Scientist: The target is the archaeal RNA polymerase subunit Rpo5. Here are the two starting sequences.

Target, Rpo5: MLKTEILQHNLVPEHTILSDEEAEKVLLDMNITEDQLPKILPNDPVVKAIEAKEGDILKITTKSQTAGIFVKYRIVRR

Starting binder, the first parent: SPETEATILSLKAQEDRLDAIIQDLQEQVKSGKGSKKTERMIKAQIKVFDALTDKLSTAKAKLIEEEEQ

Here is the predicted structure of the unmutated complex.
């Protein structure tokens, strides 16, 4: 499997890198700080495939049979 | 392999369950119903979540390697 093909695997949800402005808005809307986000490691295959860097906040969009579209956030951090 | 995919499914299910728990606790704090105990629980659950995410990253890497064989 090519590194980027992991992004198309049916078990891997969409990951999007937020801009600095988008990240700030998300944290303000949720009334949280970066320390209150679960993390994802820089060496994660998806993180590498989308070329996310340490400190980036990722938006993960999951389609669920029961909830429809489910959005969650992670910070790329060691 | 089917075993690696089963591992990924199991870990994703556990993550999704913890996501829901954390989100509920965070909503309690945001609405003013939370306490210092609620905030400690959030921190504890995030640590468990981080460990699951690490395992999930490892399983995804194994999936890539297996399909190169």
């Amino acid at each position: 499997m090519l590194k980027t093909e992991i992004l198309q695997h049916n078990l891997v949800p969409e990951h999007t890198i937020l801009s600095d402005e988008e990240a700030e808005k998300v944290l303000l809307d949720m009334n949280i700080t970066e320390d209150q986000l679960p993390k994802i490691l820089p060496n994660d295959p998806v993180v590498k495939a989308i070329e996310a860097k340490e400190g980036d906040i990722l938006k993960i969009t999951t389609k669920s049979q029961t909830a429809g579209i489910f959005v969650k956030y992670r910070i790329v951090r060691r | 392999s089917p075993e690696t995919e089963a591992t990924i499914l199991s870990l994703k299910a556990q993550e999704d369950r913890l996501d829901a728990i954390i989100q509920d606790l965070q909503e309690q704090v945001k609405s003013g119903k939370g306490s210092k105990k609620t905030e400690r629980m959030i921190k504890a659950q995030i640590k468990v979540f981080d460990a699951l995410t690490d395992k999930l990253s490892t399983a995804k890497a194994k999936l890539i390697e297996e399909e190169e064989q």

Every structure here, and every verdict of better, worse or unchanged, is a computed estimate and not a measurement. Trial 1 puts K60V + L63K into helix 2 of the binder. Harmful or helpful?

Colleague: Harmful, by prediction, so the parent stays. In the parent, the binder's Lys60 forms a salt bridge with the target's Asp44 and rests on Pro45, while Leu63 sits against His9. The variant has no reliable predicted pose, so its new contacts can't be read. One likely factor is that valine has no charge to offer Asp44, but the two mutations aren't separated.

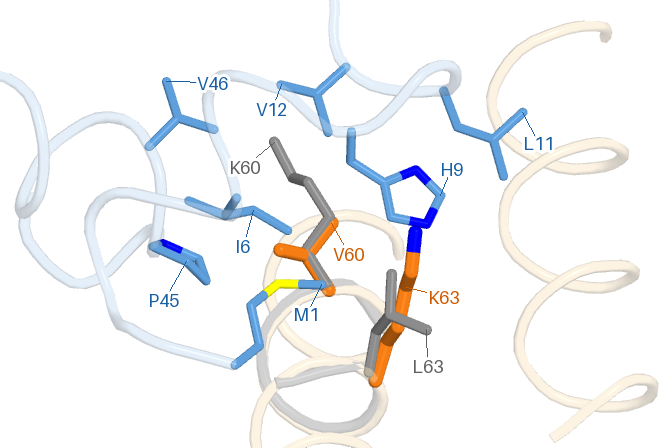
K60V + L63K laid onto the parent's pose, with old side chains in gray, new ones in orange and target residues in blue, including His9 and Pro45. Only one of the repeated predictions is pictured each time, with dashes for its possible hydrogen bonds; the text goes by what most predictions agree on, which may be fewer bonds.

Scientist: Trial 2 is F49Y + I64V, both in helix 2. Does the pair improve complementarity with the target?

Colleague: No, predicted binding is unchanged, and the parent stays. Phe49 lies against the target's Pro38 and Arg74. Tyr49 keeps both contacts and adds a hydrogen bond to Arg74. Ile64 touches Ile6 and Pro45, whereas the smaller Val64 keeps only Ile6. A small gain and a small loss may cancel, though that is a guess.

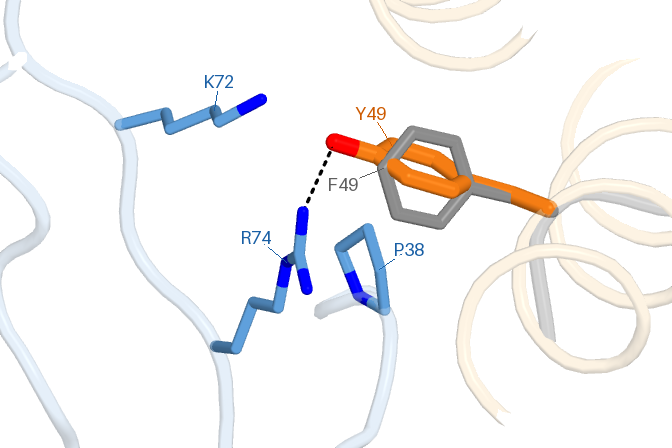
F49Y beside the target's Pro38, Lys72 and Arg74.

Scientist: Trial 3 combines K12E in helix 1 with T58D in helix 2. Give me a call: keep, cut or indifferent?

Colleague: Keep; binding is predicted to improve, and both mutations enter the parent. The direct contacts don't say why. Residue 12 only grazes the target's Leu11 and Pro13, before and after, and residue 58 has no lasting contact either way. The one recorded gain is elsewhere: the binder's Asp50 now forms a salt bridge with the target's Arg77. That may contribute, but the link to these mutations is unclear.

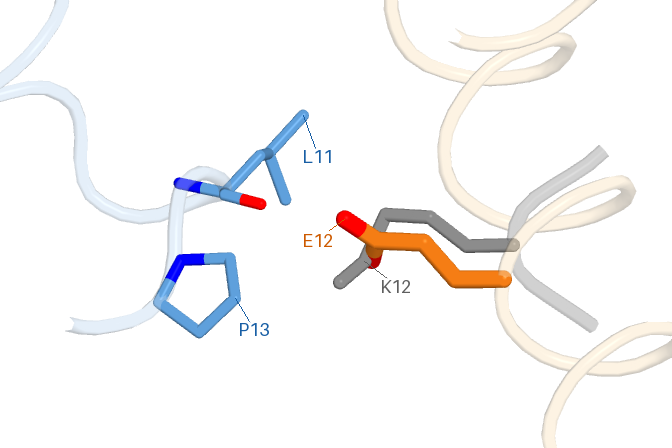
K12E near the target's Leu11 and Pro13.

Scientist: Trial 4 adds I22V in helix 1 and K37E at the start of helix 2. Does the variant lose or gain affinity relative to the parent?

Colleague: Neither, according to the prediction, so the parent is kept. None of these side chains, old or new, holds a steady contact with the target. The Asp50–Arg77 salt bridge disappears, yet the ranking barely moves, which suggests that this one bridge doesn't decide the result by itself.

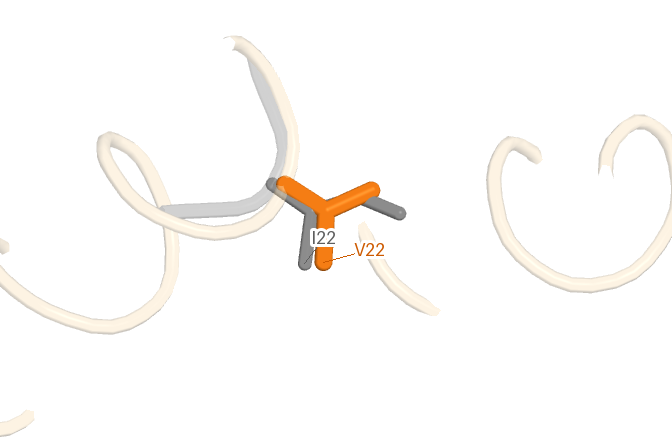
I22V, with no target residue close enough to be drawn.

Scientist: Trial 5 is Q26F in helix 1 plus I64V again. Is it an upgrade over the parent?

Colleague: No, it's a sideways move in the predictions, and the parent stays. Gln26 touches the target's Ile32; the larger, aromatic Phe26 reaches Met30, Ile32 and Gln36. At the other end of the interface, Ile64 contacts Met1, Ile6 and Pro45, and Val64 gives up Met1. More contact at position 26 brings no visible benefit in this pair.

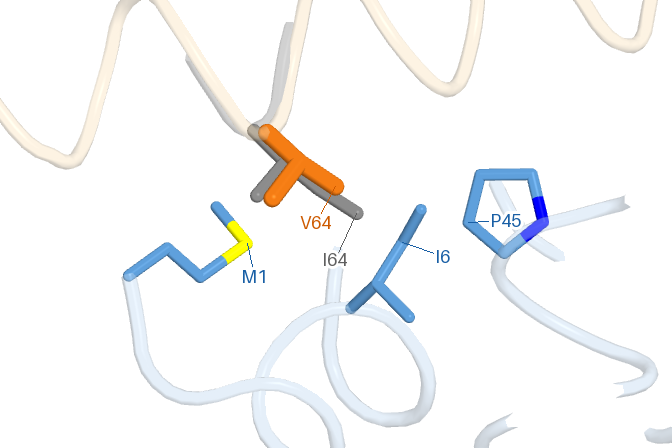
I64V beside the target's Met1, Ile6 and Pro45.

Scientist: Trial 6 pairs E15Q in helix 1 with I42L in helix 2. Harmful or helpful?

Colleague: Helpful, and the predicted gain is large. Both mutations join the parent. Gln15 is uncharged, and the salt bridge Glu15 made with the target's Arg74 is gone. Leu42 now rests on Gln36, which Ile42 didn't touch. The whole pose also shifts. The binder's Ile22 meets Pro38, Gln26 meets Met30 and Val29 meets Asn31, while Glu5, Ile8 and Leu9 leave Leu11. The improvement may come from this new arrangement, but neither mutation can be credited alone.

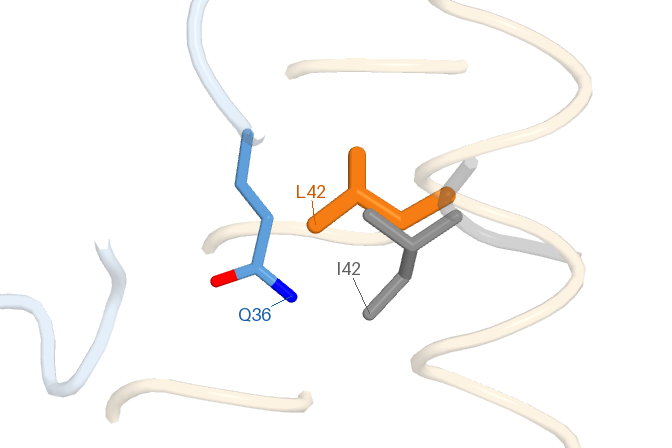
I42L beside the target's Gln36.

Scientist: Trial 7 puts K37E + V48E into helix 2. Does that improve complementarity?

Colleague: Yes, binding is predicted to improve, and both are carried forward. The contacts explain little, since neither position touches the target before or after. The only recorded gain is a hydrogen bond from the backbone of the binder's Val29 to the target's Asn31. K37E was also in trial 4, with I22V, and that pair was flat.

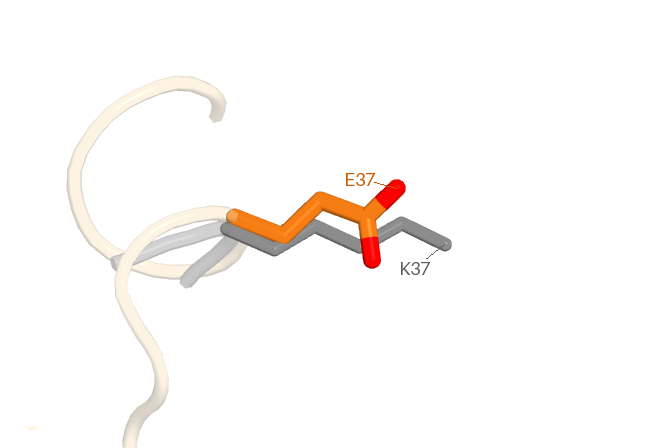
K37E, with no target residue close enough to be drawn.

Scientist: Trial 8 is D24E + Q28E, both in helix 1. Keep, cut or indifferent?

Colleague: Indifferent; predicted binding is flat and the parent stays. Neither position has a steady target contact with the old or the new side chain, so there is little for these mutations to change directly.

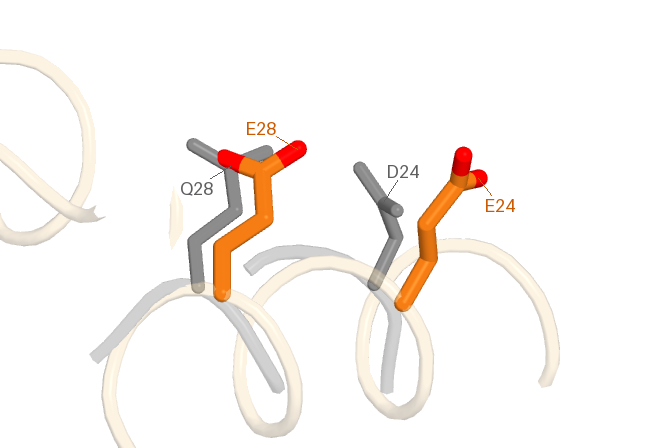
D24E + Q28E, with no target residue close enough to be drawn.

Scientist: Trial 9 tries I22V again, now with Q28E. Does it lose or gain affinity against the parent?

Colleague: Neither loss nor gain is predicted, and the parent is unchanged. Since the pose shifted, Ile22 lies against the target's Pro38, and Val22 keeps that contact. Both are greasy, so the swap is mild. Residue 28 still touches nothing.

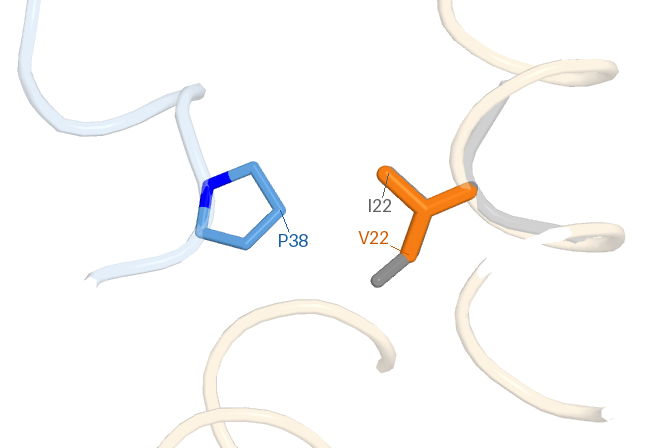
I22V beside the target's Pro38.

Scientist: Trial 10 is K30L in helix 1 with D50Y in helix 2. An upgrade?

Colleague: No, it's a steep predicted downgrade, and the parent stays. Lys30 rests on the target's Met30. Asp50 does more: its side chain hydrogen-bonds to the backbone of Lys39, lies against that residue and forms a salt bridge with Arg77. The variant has no dependable pose to compare. Tyrosine lacks the negative charge that pairs with Arg77, a plausible part of the loss.

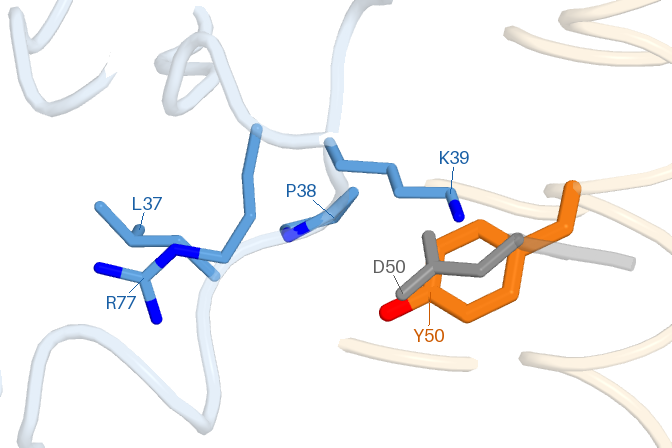
D50Y near the target's Leu37, Pro38, Lys39 and Arg77.

Scientist: Trial 11 combines I22L in helix 1 with F49S in helix 2. Harmful or helpful?

Colleague: Harmful, with a large predicted drop, so the parent stays. Leu22 still contacts the target's Pro38. Ser49 hydrogen-bonds to Arg74 but no longer covers Pro38 as Phe49 did. The pose shifts, and Gln26 loses Met30 and the backbone of Gln36. Serine is probably too small and polar to replace the aromatic ring.

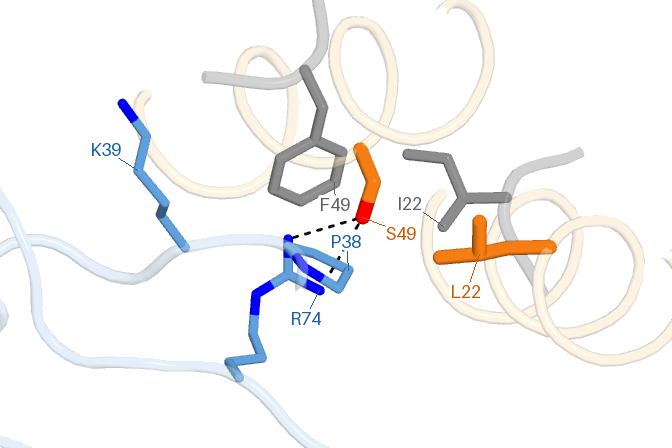
I22L + F49S near the target's Pro38, Lys39 and Arg74.

Scientist: Trial 12 is L42I + D50G in helix 2. Does it improve complementarity?

Colleague: No, binding is predicted to be far worse, and the parent stays. Ile42 loses the target's Gln36, and Gly50, with no side chain, merely brushes Lys39. The pose slides: Glu5 and Leu9 return to Leu11, while Ile22 leaves Pro38 and Gln26 leaves Met30. Losing Asp50's charge probably hurts, but L42I may share the blame.

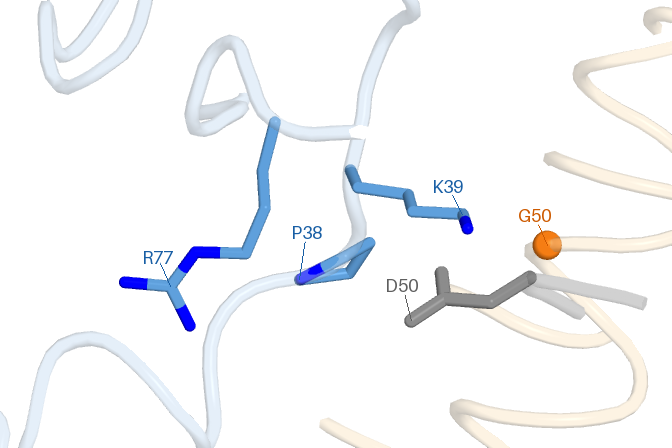
D50G near the target's Pro38, Lys39 and Arg77.

Scientist: Trial 13 changes two neighbors in helix 2, F49E + D50Q. Keep, cut or indifferent?

Colleague: Cut; binding is predicted to be much worse, and the parent stays. Glu49 does gain a salt bridge with the target's Arg74, but the contact with Pro38 is gone. Gln50, uncharged, loses Arg77 and hardly meets Lys39. The pose shifts again, costing the contacts of Ile22, Gln26 and the Val29 backbone. One new salt bridge evidently doesn't compensate.

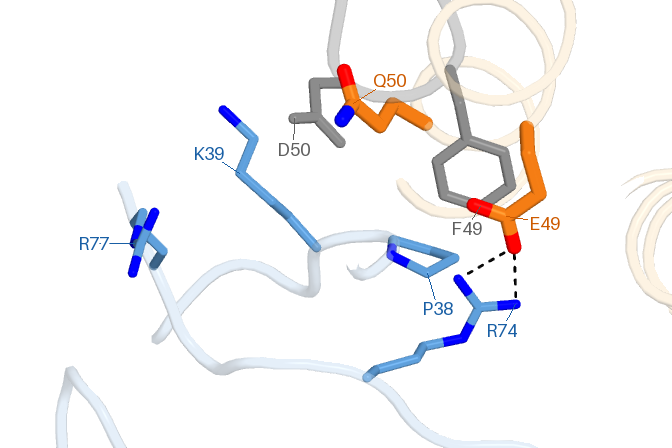
F49E + D50Q near the target's Pro38, Lys39, Arg74 and Arg77.

Scientist: Trial 14 is D19S in helix 1 with S57D in helix 2. Does affinity fall or rise relative to the parent?

Colleague: It falls sharply in the prediction, and the parent stays. Asp19 forms salt bridges with the target's Lys72 and Arg74, while Ser57 only skims Leu41 and Asn43. The variant's pose isn't reliable enough to read. Serine can't supply Asp19's negative charge, which may be the main cost.

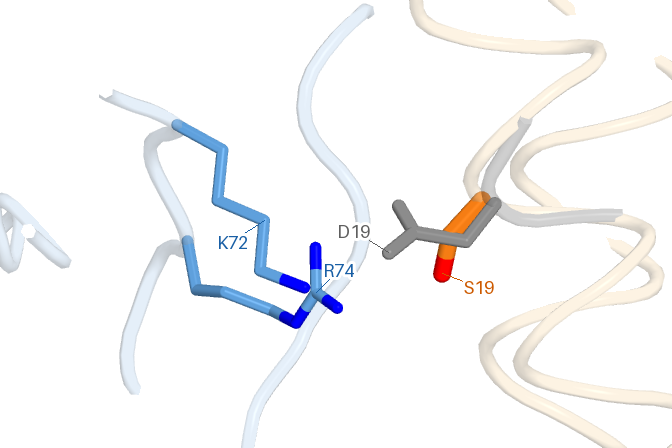
D19S laid onto the parent's pose, near the target's Lys72 and Arg74.

Scientist: Trial 15 is D19T + Q23D, both in helix 1. An upgrade over the parent?

Colleague: No, it's a large predicted downgrade, and the parent stays. Thr19 is neutral and only grazes Lys72 and Arg74. Gln23 lies against the target's Phe70 and Lys72; the shorter Asp23 loses Phe70 and scarcely reaches Lys72. Both changes weaken contacts with the same strand region, so the loss can't be divided between them.

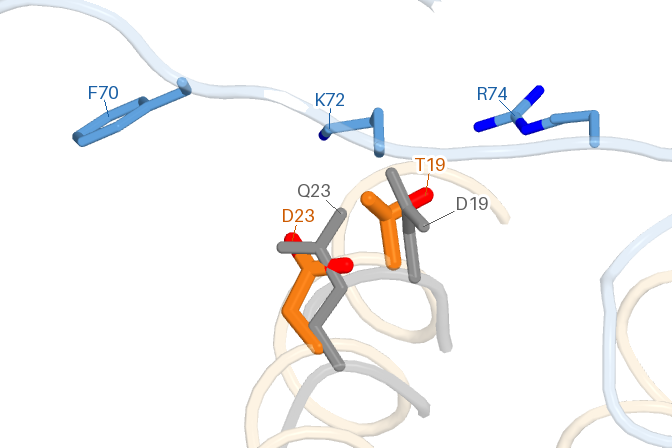
D19T + Q23D near the target's Phe70, Lys72 and Arg74.

Scientist: Trial 16 joins D19R in helix 1 to F49I in helix 2. Harmful or helpful?

Colleague: Harmful, and severely so by prediction; the parent stays. No trustworthy pose emerges. Arg19 would put a positive charge where Asp19 meets the positive Lys72 and Arg74, so repulsion is a reasonable inference. F49I also removes an aromatic ring, and its share is unknown.

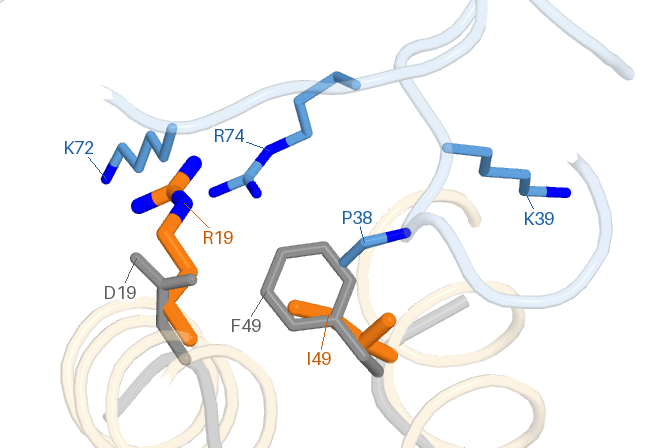
D19R + F49I laid onto the parent's pose, near the target's Pro38, Lys39, Lys72 and Arg74.

Scientist: Trial 17 is Q23F in helix 1 with D54A in helix 2. Does complementarity improve?

Colleague: No, binding is predicted to worsen greatly, and the parent stays. Phe23 loses Phe70 and Lys72 and only brushes Val71. Ala54 can't keep the salt bridge Asp54 makes with the target's Lys39. The pose shifts, and Val29 and Leu42 lose contacts too. The bulk of Phe23 and the missing charge at 54 are both suspects.

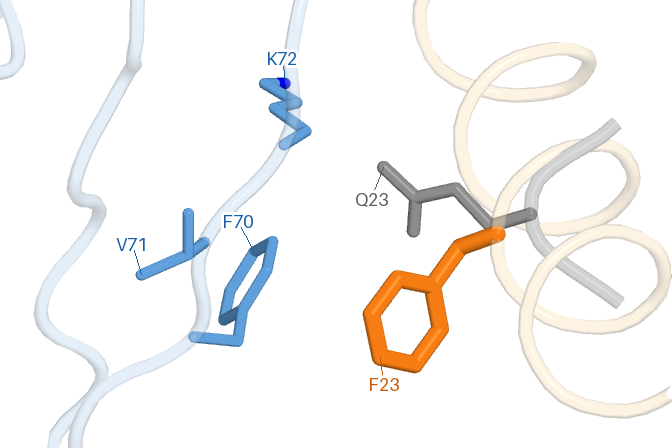
Q23F near the target's Phe70, Val71 and Lys72.

Scientist: Trial 18 is E39L + S57N in helix 2. Keep, cut or indifferent?

Colleague: Indifferent; predicted binding is flat, and the parent stays. Residue 39 just grazes the target's Gln36 either way. Asn57 sits against Leu41 and hydrogen-bonds to Asn43, more than Ser57 manages, yet the ranking doesn't respond.

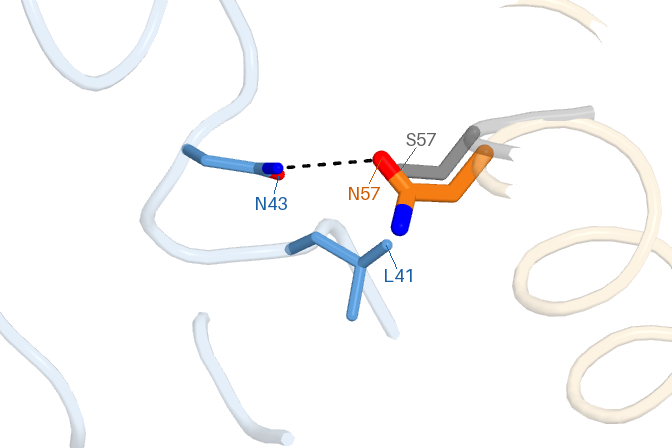
S57N beside the target's Leu41 and Asn43.

Scientist: Trial 19 is I46T + D50Q in helix 2. Does it lose or gain affinity?

Colleague: It loses a great deal, by prediction, and the parent stays. Ile46 covers the target's Gln36, Leu37 and Pro38; the smaller, more polar Thr46 has no steady contact. Gln50 still touches Lys39 but loses the salt bridge with Arg77. The pose shifts once more, and Ile22 and Gln26 lose their contacts.

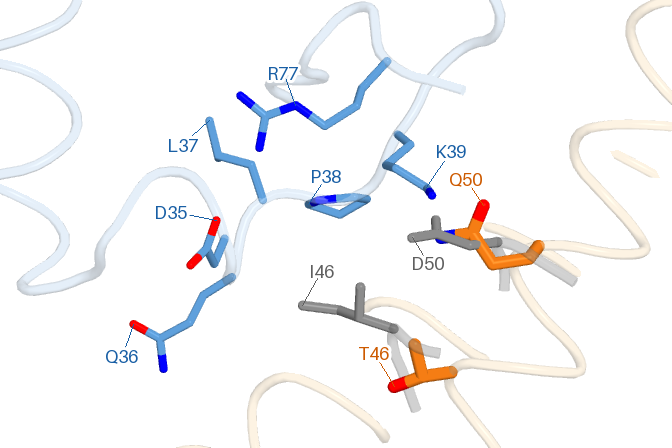
I46T + D50Q near the target's Gln36, Leu37, Pro38, Lys39 and Arg77.

Scientist: That was the last trial. Which design stands as the overall best?

Colleague: The parent from trial 7, carrying K12E, T58D, E15Q, I42L, K37E and V48E. It is predicted to be far better than the start, with a confident modelled interface.

Final binder: SPETEATILSLEAQQDRLDAIIQDLQEQVKSGKGSKETERMLKAQIKEFDALTDKLSDAKAKLIEEEEQ

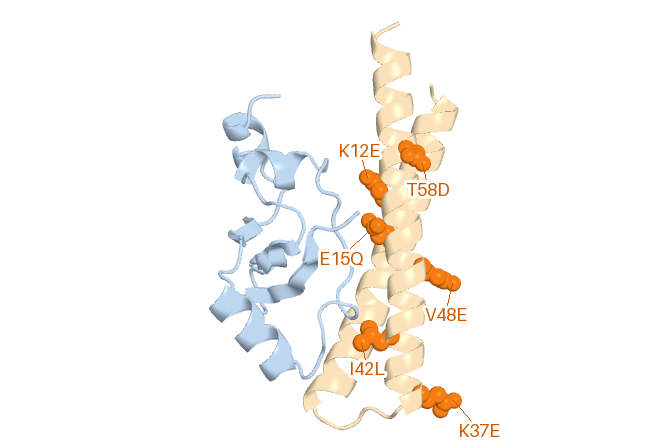
The whole final complex, with the target in pale blue, the binder in pale orange and the side chains that differ from the start as orange spheres.

Scientist: So what does this target want from a binder?

Colleague: The predictions favor acids facing its basic residues. Asp19 meets Lys72 and Arg74, Asp50 meets Lys39 and Arg77, and Asp54 meets Lys39. Every replacement tried at 19 (Ser, Thr, Arg) and at 50 (Tyr, Gly, Gln) falls in a much worse variant, always alongside a second mutation. Alanine at 54 was tried once, also in a pair.

Between those charges, the loop around Gln36 to Pro38 favors greasy side chains: Ile22, Leu42, Ile46 and Phe49. Valine is tolerated at 22. At 49, tyrosine was neutral in the early pose, while serine, glutamate and isoleucine all sit in failing pairs, so an aromatic ring looks safest. Gln23 seems to suit Phe70 and Lys72 better than aspartate or phenylalanine, again judged only from pairs.

Scientist: And what should I avoid?

Colleague: Avoid trading the acids at 19 and 50 for neutral or positive residues, or the greasy contacts at 46 and 49 for small polar ones. Don't count contacts as proof, either: Phe26 and Asn57 gained some without a predicted benefit. Positions 24, 28 and 39 look permissive in the changes tried. The gains that came with K12E + T58D and K37E + V48E remain largely unexplained, so treat them as leads, not rules.